# Side-chain swaps in a minibinder against a bacterial cupin

The target, a bacterial cupin type-2 domain-containing protein: MDQKRAIIGKAKEVKPLIINNEMTKDVEKRILIGKSNYGAPNFVMRLFTVKPGGYSPRHSHRWEHEIFIVKGKAEVYDGEKYNIVEAGSFIFVPGGIEHQLKNAGDEELEFICVIPTSADEE

The starting design, a 69-residue minibinder with four helices: SLFRQMMDLVRRNLGGDPAKVAAVRADLSLLQRGEGSEAQDRVPAVVRENLTPEDQAEFQRLFASFLMQ

The binder's last helix and tail lie against the target's strands and loops around I19, K29, R46, F48 and H59. Its first two helices meet the target's W63 and acidic tail, D120 to E122. All structures and binding outcomes here are computed, not measured.

Every swap is in the binder, and each variant is compared with the current lead, initially the starting design.

## F3R

F3, in helix 1, rests against target E122. Does F3R make the association less stable? No, predicted stability is about the same.

Arginine finds no lasting partner despite the nearby acid, and binder R25 loses its salt bridge to target E122. Neither contact seems essential.

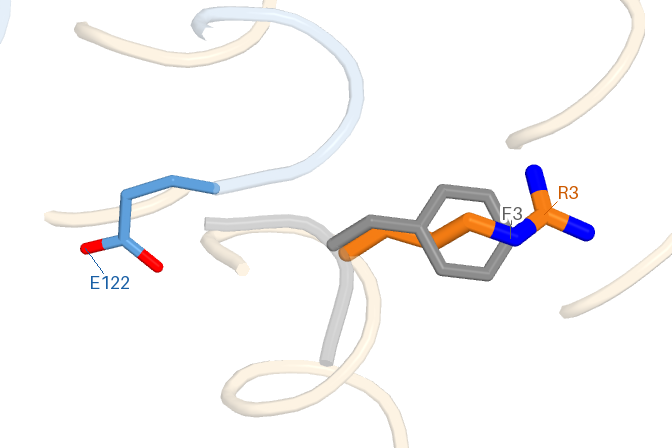
F3R by target E122, with the old side chain gray, the new one orange and the target blue. Dashes in these pictures mark polar contacts in a single prediction; only those that persist from model to model count as bonds in the text.

## F3Y + S37I

Here F3 gains a hydroxyl, while S37, grazing target L17 from helix 3, becomes isoleucine. What is the expected affinity change? A large decrease.

I37 packs against target I18, but Y3 lets go of target E122. This pairing cannot show which swap is responsible.

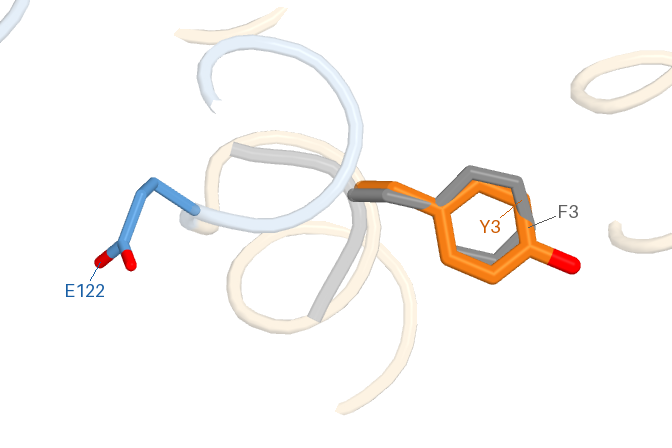
F3Y near target E122.

## R25A + L67H

R25, in helix 2, pairs with target E122. L67, in helix 4, touches target I19 and hydrogen-bonds to target K29 through its backbone. Are these swaps harmful or helpful? Very harmful, the prediction says.

A25 loses the salt bridge, while H67 keeps both contacts. A polar ring may suit greasy I19 poorly, though either swap could be costly.

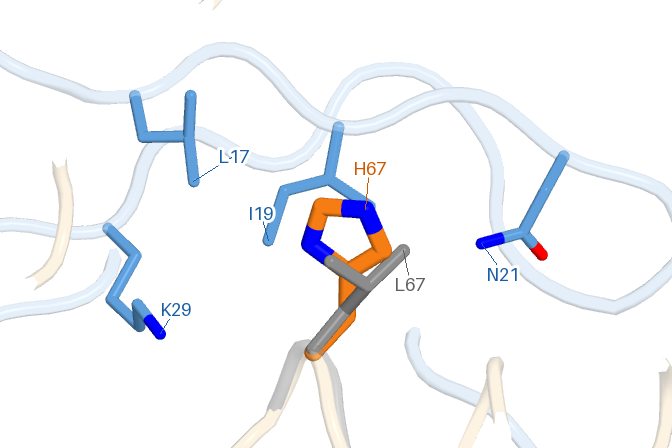
L67H among target L17, I19, N21 and K29.

## S1R + R25Y

The N-terminal S1 hydrogen-bonds to the backbone of target E121, and R25 bridges to target E122. What does replacing both do? It impairs predicted binding.

R1 lies against target E122 with a backbone hydrogen bond, but Y25 has no steady partner and binder F3 loses its contact. Moving the positive charge apparently fails to recreate the original arrangement.

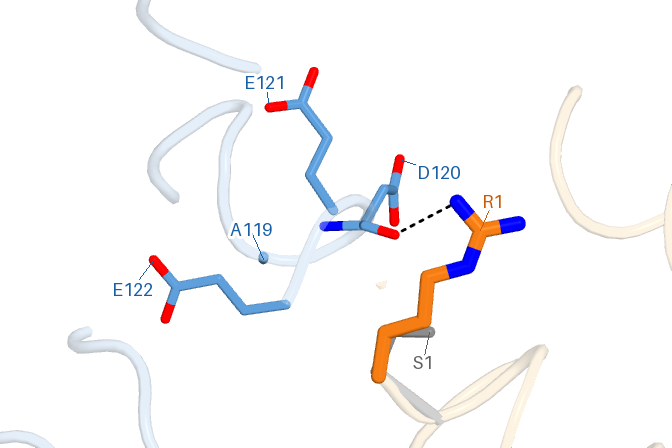
S1R beside target A119 to E122.

## M6A + Q60K

Neither M6 in helix 1 nor Q60 in helix 4 consistently touches the target. Does this pair make the association less stable? No, it is predicted to become more stable, and the variant becomes the current lead.

K60 forms a salt bridge with target E22, while A6 makes no contact. The charge pair is a plausible contributor, but neither swap is isolated.

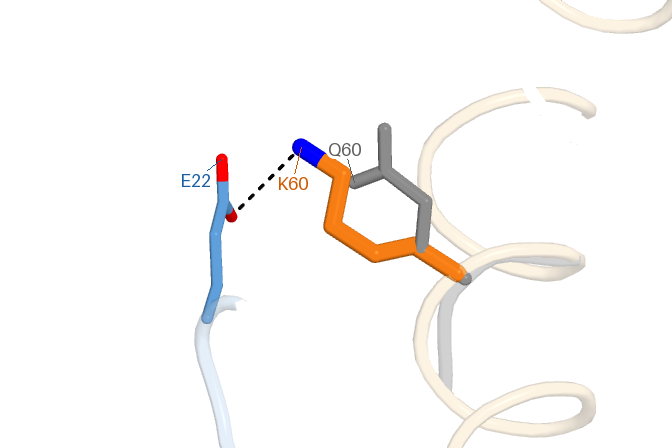
Q60K beside target E22.

## R12K

R12, in helix 1, has no steady target partner. What is the expected affinity change for R12K? None to speak of.

Lysine keeps the charge and also stays clear of the target, which probably explains the indifference.

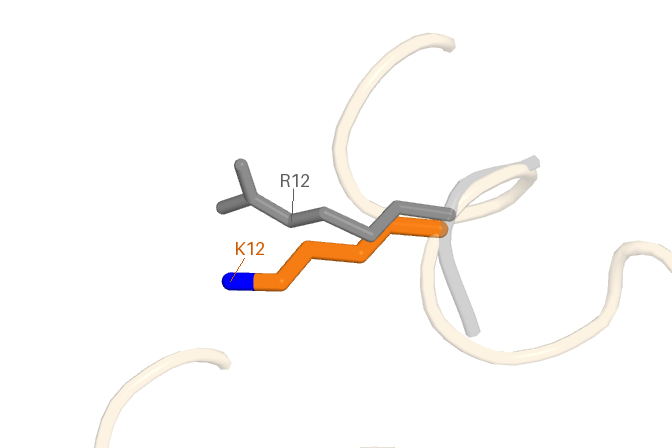
R12K, with no target residue close enough to draw.

## S65D + Q69V

S65, in helix 4, hydrogen-bonds to target H59. The terminal Q69 touches target W63 and hydrogen-bonds to target K29, R46 and A119. Is this pair harmful or helpful? Harmful, as modelled.

D65 retains the H59 bond. V69 adds packing against target I115, A119 and D120 but drops the bonds to R46 and A119. Greasy contacts may be poor substitutes here, or aspartate's charge may be unwelcome.

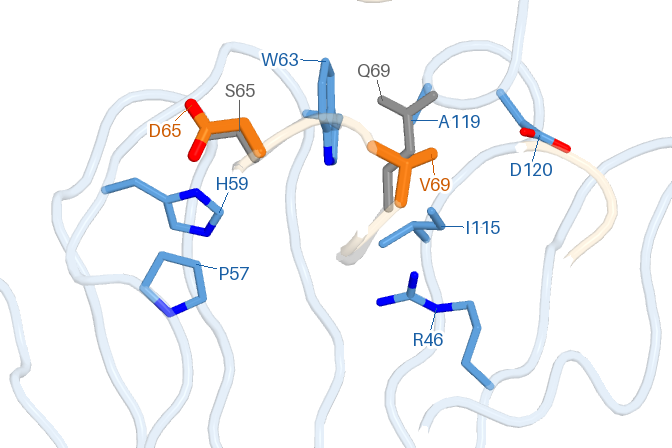
S65D + Q69V near target R46, H59, W63 and A119.

## K60M

K60 holds the salt bridge to target E22. What does K60M do to binding? It leaves predicted binding essentially unchanged.

Methionine loses that contact, while binder Q69 regains a hydrogen bond to target D120. The bridge looks dispensable, which cautions against crediting it with the earlier gain.

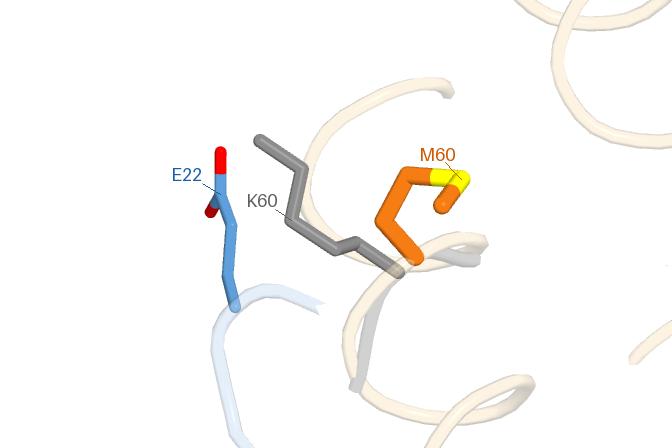
K60M near target E22.

## L2V + Q69M

L2, in helix 1, and Q69 both lean on target W63. Do these swaps make the association less stable? Yes, much less stable in the prediction.

Both replacements still touch W63. M69 keeps the backbone bonds but cannot hydrogen-bond to target A119 as glutamine does. That loss or valine's shorter reach could matter.

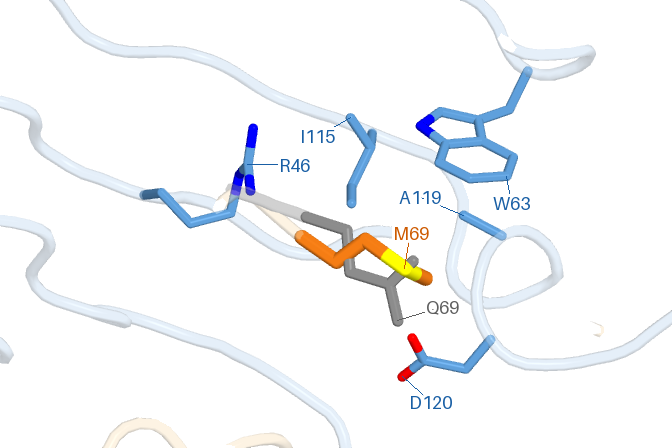
Q69M among target R46, W63, A119 and D120.

## L2I + R61I

L2 sits against target W63, and R61, in helix 4, only brushes target M23. What affinity change is expected with isoleucine at both? Hardly any.

Both contacts persist. Isoleucine matches leucine in size and greasiness, which probably suffices beside the tryptophan ring.

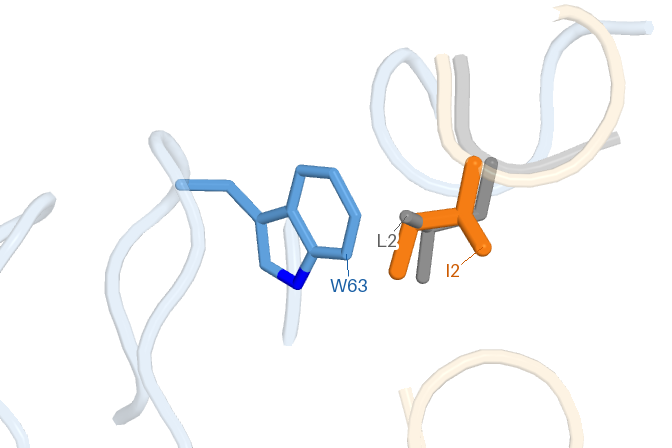
L2I against target W63.

## F3H + Q40S

F3 contacts target E122, and Q40, in helix 3, hydrogen-bonds to the backbone of target I18. Are these swaps harmful or helpful? They are predicted to be harmful.

S40 seems too short for that bond, although binder S37 picks one up. H3 disengages, and binder S1, R25 and S29 lose their links to the target's tail. Either region could account for the decline.

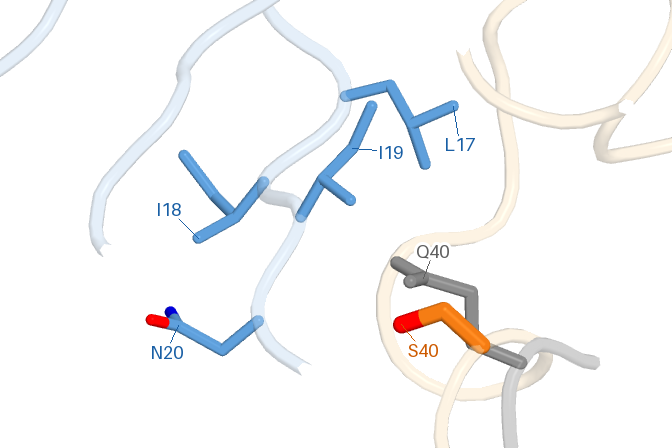
Q40S alongside target L17 to N20.

## R25H

R25 forms its salt bridge with target E122. What does R25H alone do? Computed binding stays about the same.

The shorter, mostly neutral histidine barely reaches E122. Losing this bridge therefore seems insufficient to explain the earlier declines involving R25.

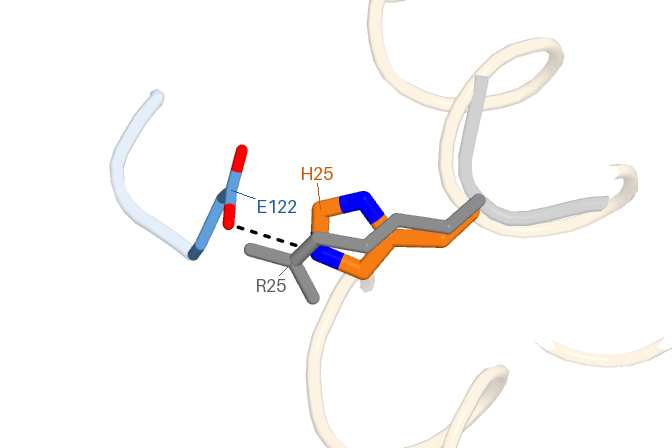
R25H near target E122.

## S29V + S65H

S29, in helix 2, hydrogen-bonds to target E122, and S65 to target H59. Does replacing both weaken the association? Yes, the modelled complex is far less stable.

V29 has no hydroxyl to offer. H65 keeps the H59 bond and reaches target M23, but binder M68 loses its backbone bond to target R46. The bulkier ring may displace the helix end, though valine could share the blame.

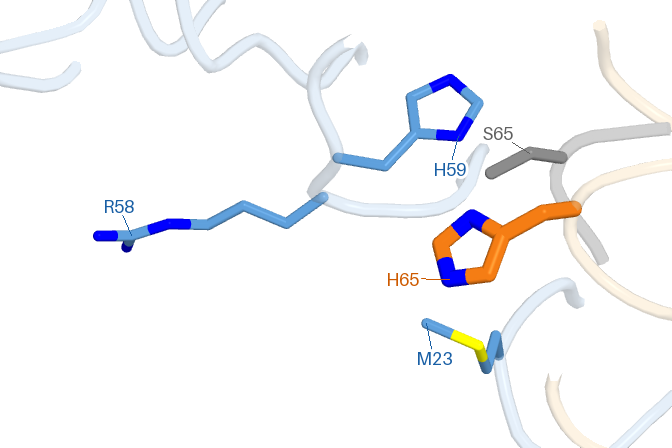
S65H among target M23, R58 and H59.

## M68Y

M68, at the end of helix 4, nestles among target V27, F48, S56 and P57. What is the expected affinity change for M68Y? A steep decrease.

No reliable bound arrangement emerges. A pocket that accommodates slender, flexible methionine probably cannot take a rigid aromatic ring.

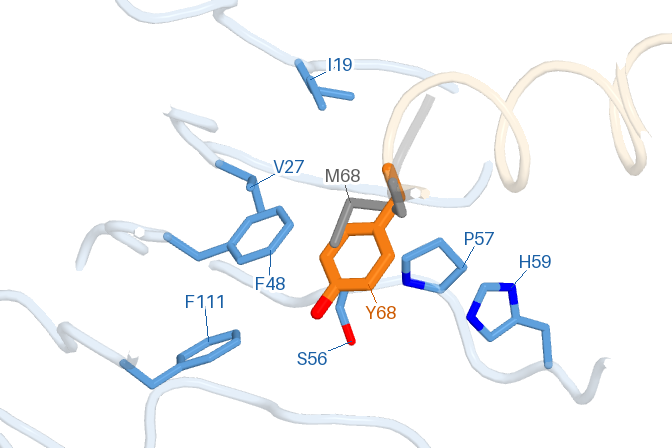
M68Y with target V27, F48, S56 and P57.

## L67Y

L67 lies against target I19, its backbone bonded to target K29. Is L67Y harmful or helpful? Strongly harmful, by prediction.

The binder's placement becomes too uncertain to read contacts from. Together with the histidine variant, this suggests that polar rings fit this spot badly.

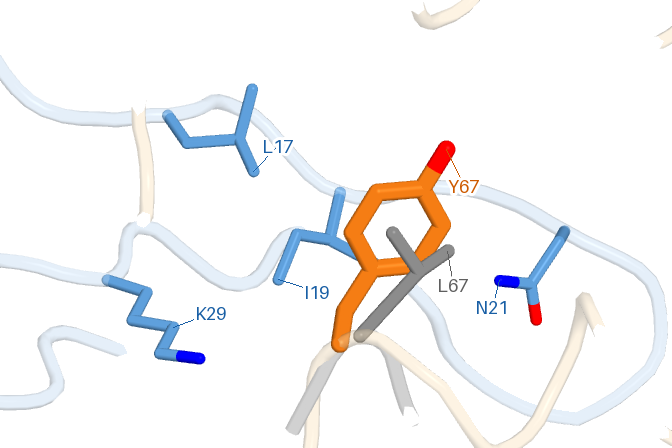
L67Y near target L17, I19, N21 and K29.

## F3Y

F3 rests on target E122, and this time changes alone. What does F3Y do to binding? It severely impairs predicted binding.

Y3 disengages, and binder S1, R25 and S29 lose their bonds to the target's tail. Tyrosine alone could thus explain the F3Y + S37I result. F3R sheds similar contacts without penalty, however, so the contacts leave the cause unclear.

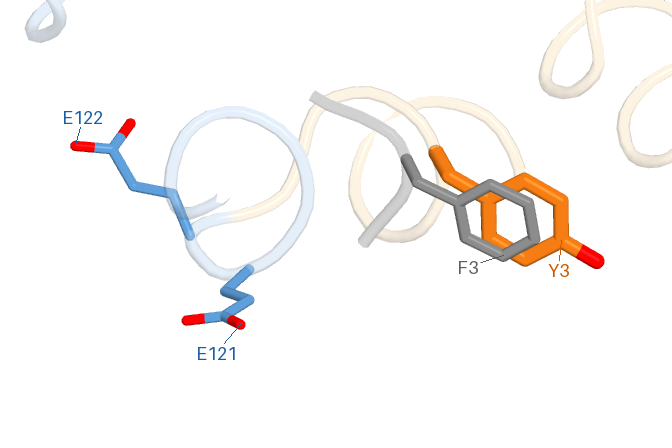
F3Y near target E121 and E122.

## L2V + L67I

L2 touches target W63, and L67 touches target I19. Do these conservative swaps destabilize the association? Yes, sharply, in the prediction.

Both contacts survive, and I67 adds target L17, so contacts do not explain the drop. Valine and isoleucine branch near the backbone and might strain their helices, although isoleucine appears tolerated at position 2.

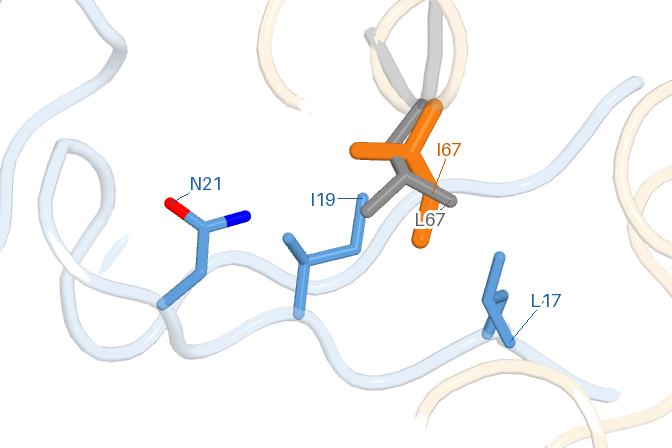
L67I beside target L17, I19 and N21.

## R33L

R33, in helix 2, packs against target S36 in the starting design. What is the expected affinity change for R33L? A large decrease.

The binder no longer settles convincingly on the target. A long, charged side chain may suit this polar edge better, but one modest contact hardly explains so large an effect.

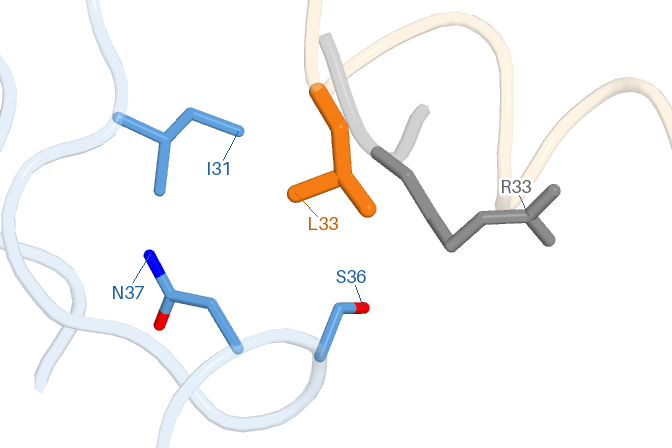
R33L near target I31, S36 and N37.

## P44M

P44, in helix 3, makes no lasting target contact. Is P44M harmful or helpful? It is predicted to help, and the variant becomes the current lead.

M44 also stays off the target, but binder S37 gains a hydrogen bond to the backbone of target I18. Proline disrupts helical hydrogen bonding, so replacing it may let helix 3 sit better.

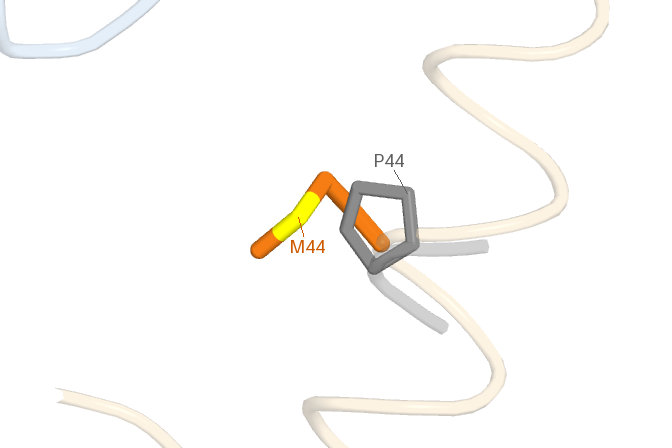
P44M, with no target residue close enough to draw.

## The resulting design

The best design carries M6A + Q60K + P44M: SLFRQAMDLVRRNLGGDPAKVAAVRADLSLLQRGEGSEAQDRVMAVVRENLTPEDQAEFKRLFASFLMQ

Its interface is confidently modelled, and its predicted binding is far better than the starting design's.

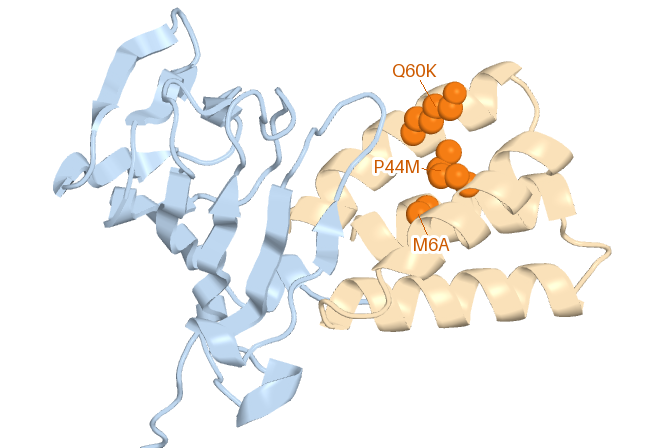
The final complex, with the target pale blue, the binder pale orange and changed side chains as orange spheres.

## What this target wants

The predictions favor keeping the binder's C-terminal anchor: leucine at 67 against target I19, flexible methionine at 68 in the pocket by target F48, and backbone bonds to target K29 and R46. Tyrosine is disfavored at both positions. Small, polar S65 and polar Q69 also look worth keeping, though they change only in paired swaps.

Elsewhere, the predictions favor leucine or isoleucine at 2 against target W63, arginine over leucine at 33, and no tyrosine at 3. Hydrogen bonds from binder S37 and Q40 to the backbone of target I18, and from S29 to target E122, accompany the best result, as does methionine in place of proline at 44. The salt bridges from binder positions 25 and 60 appear individually optional, and added hydrophobic contact is no guarantee of better predicted binding.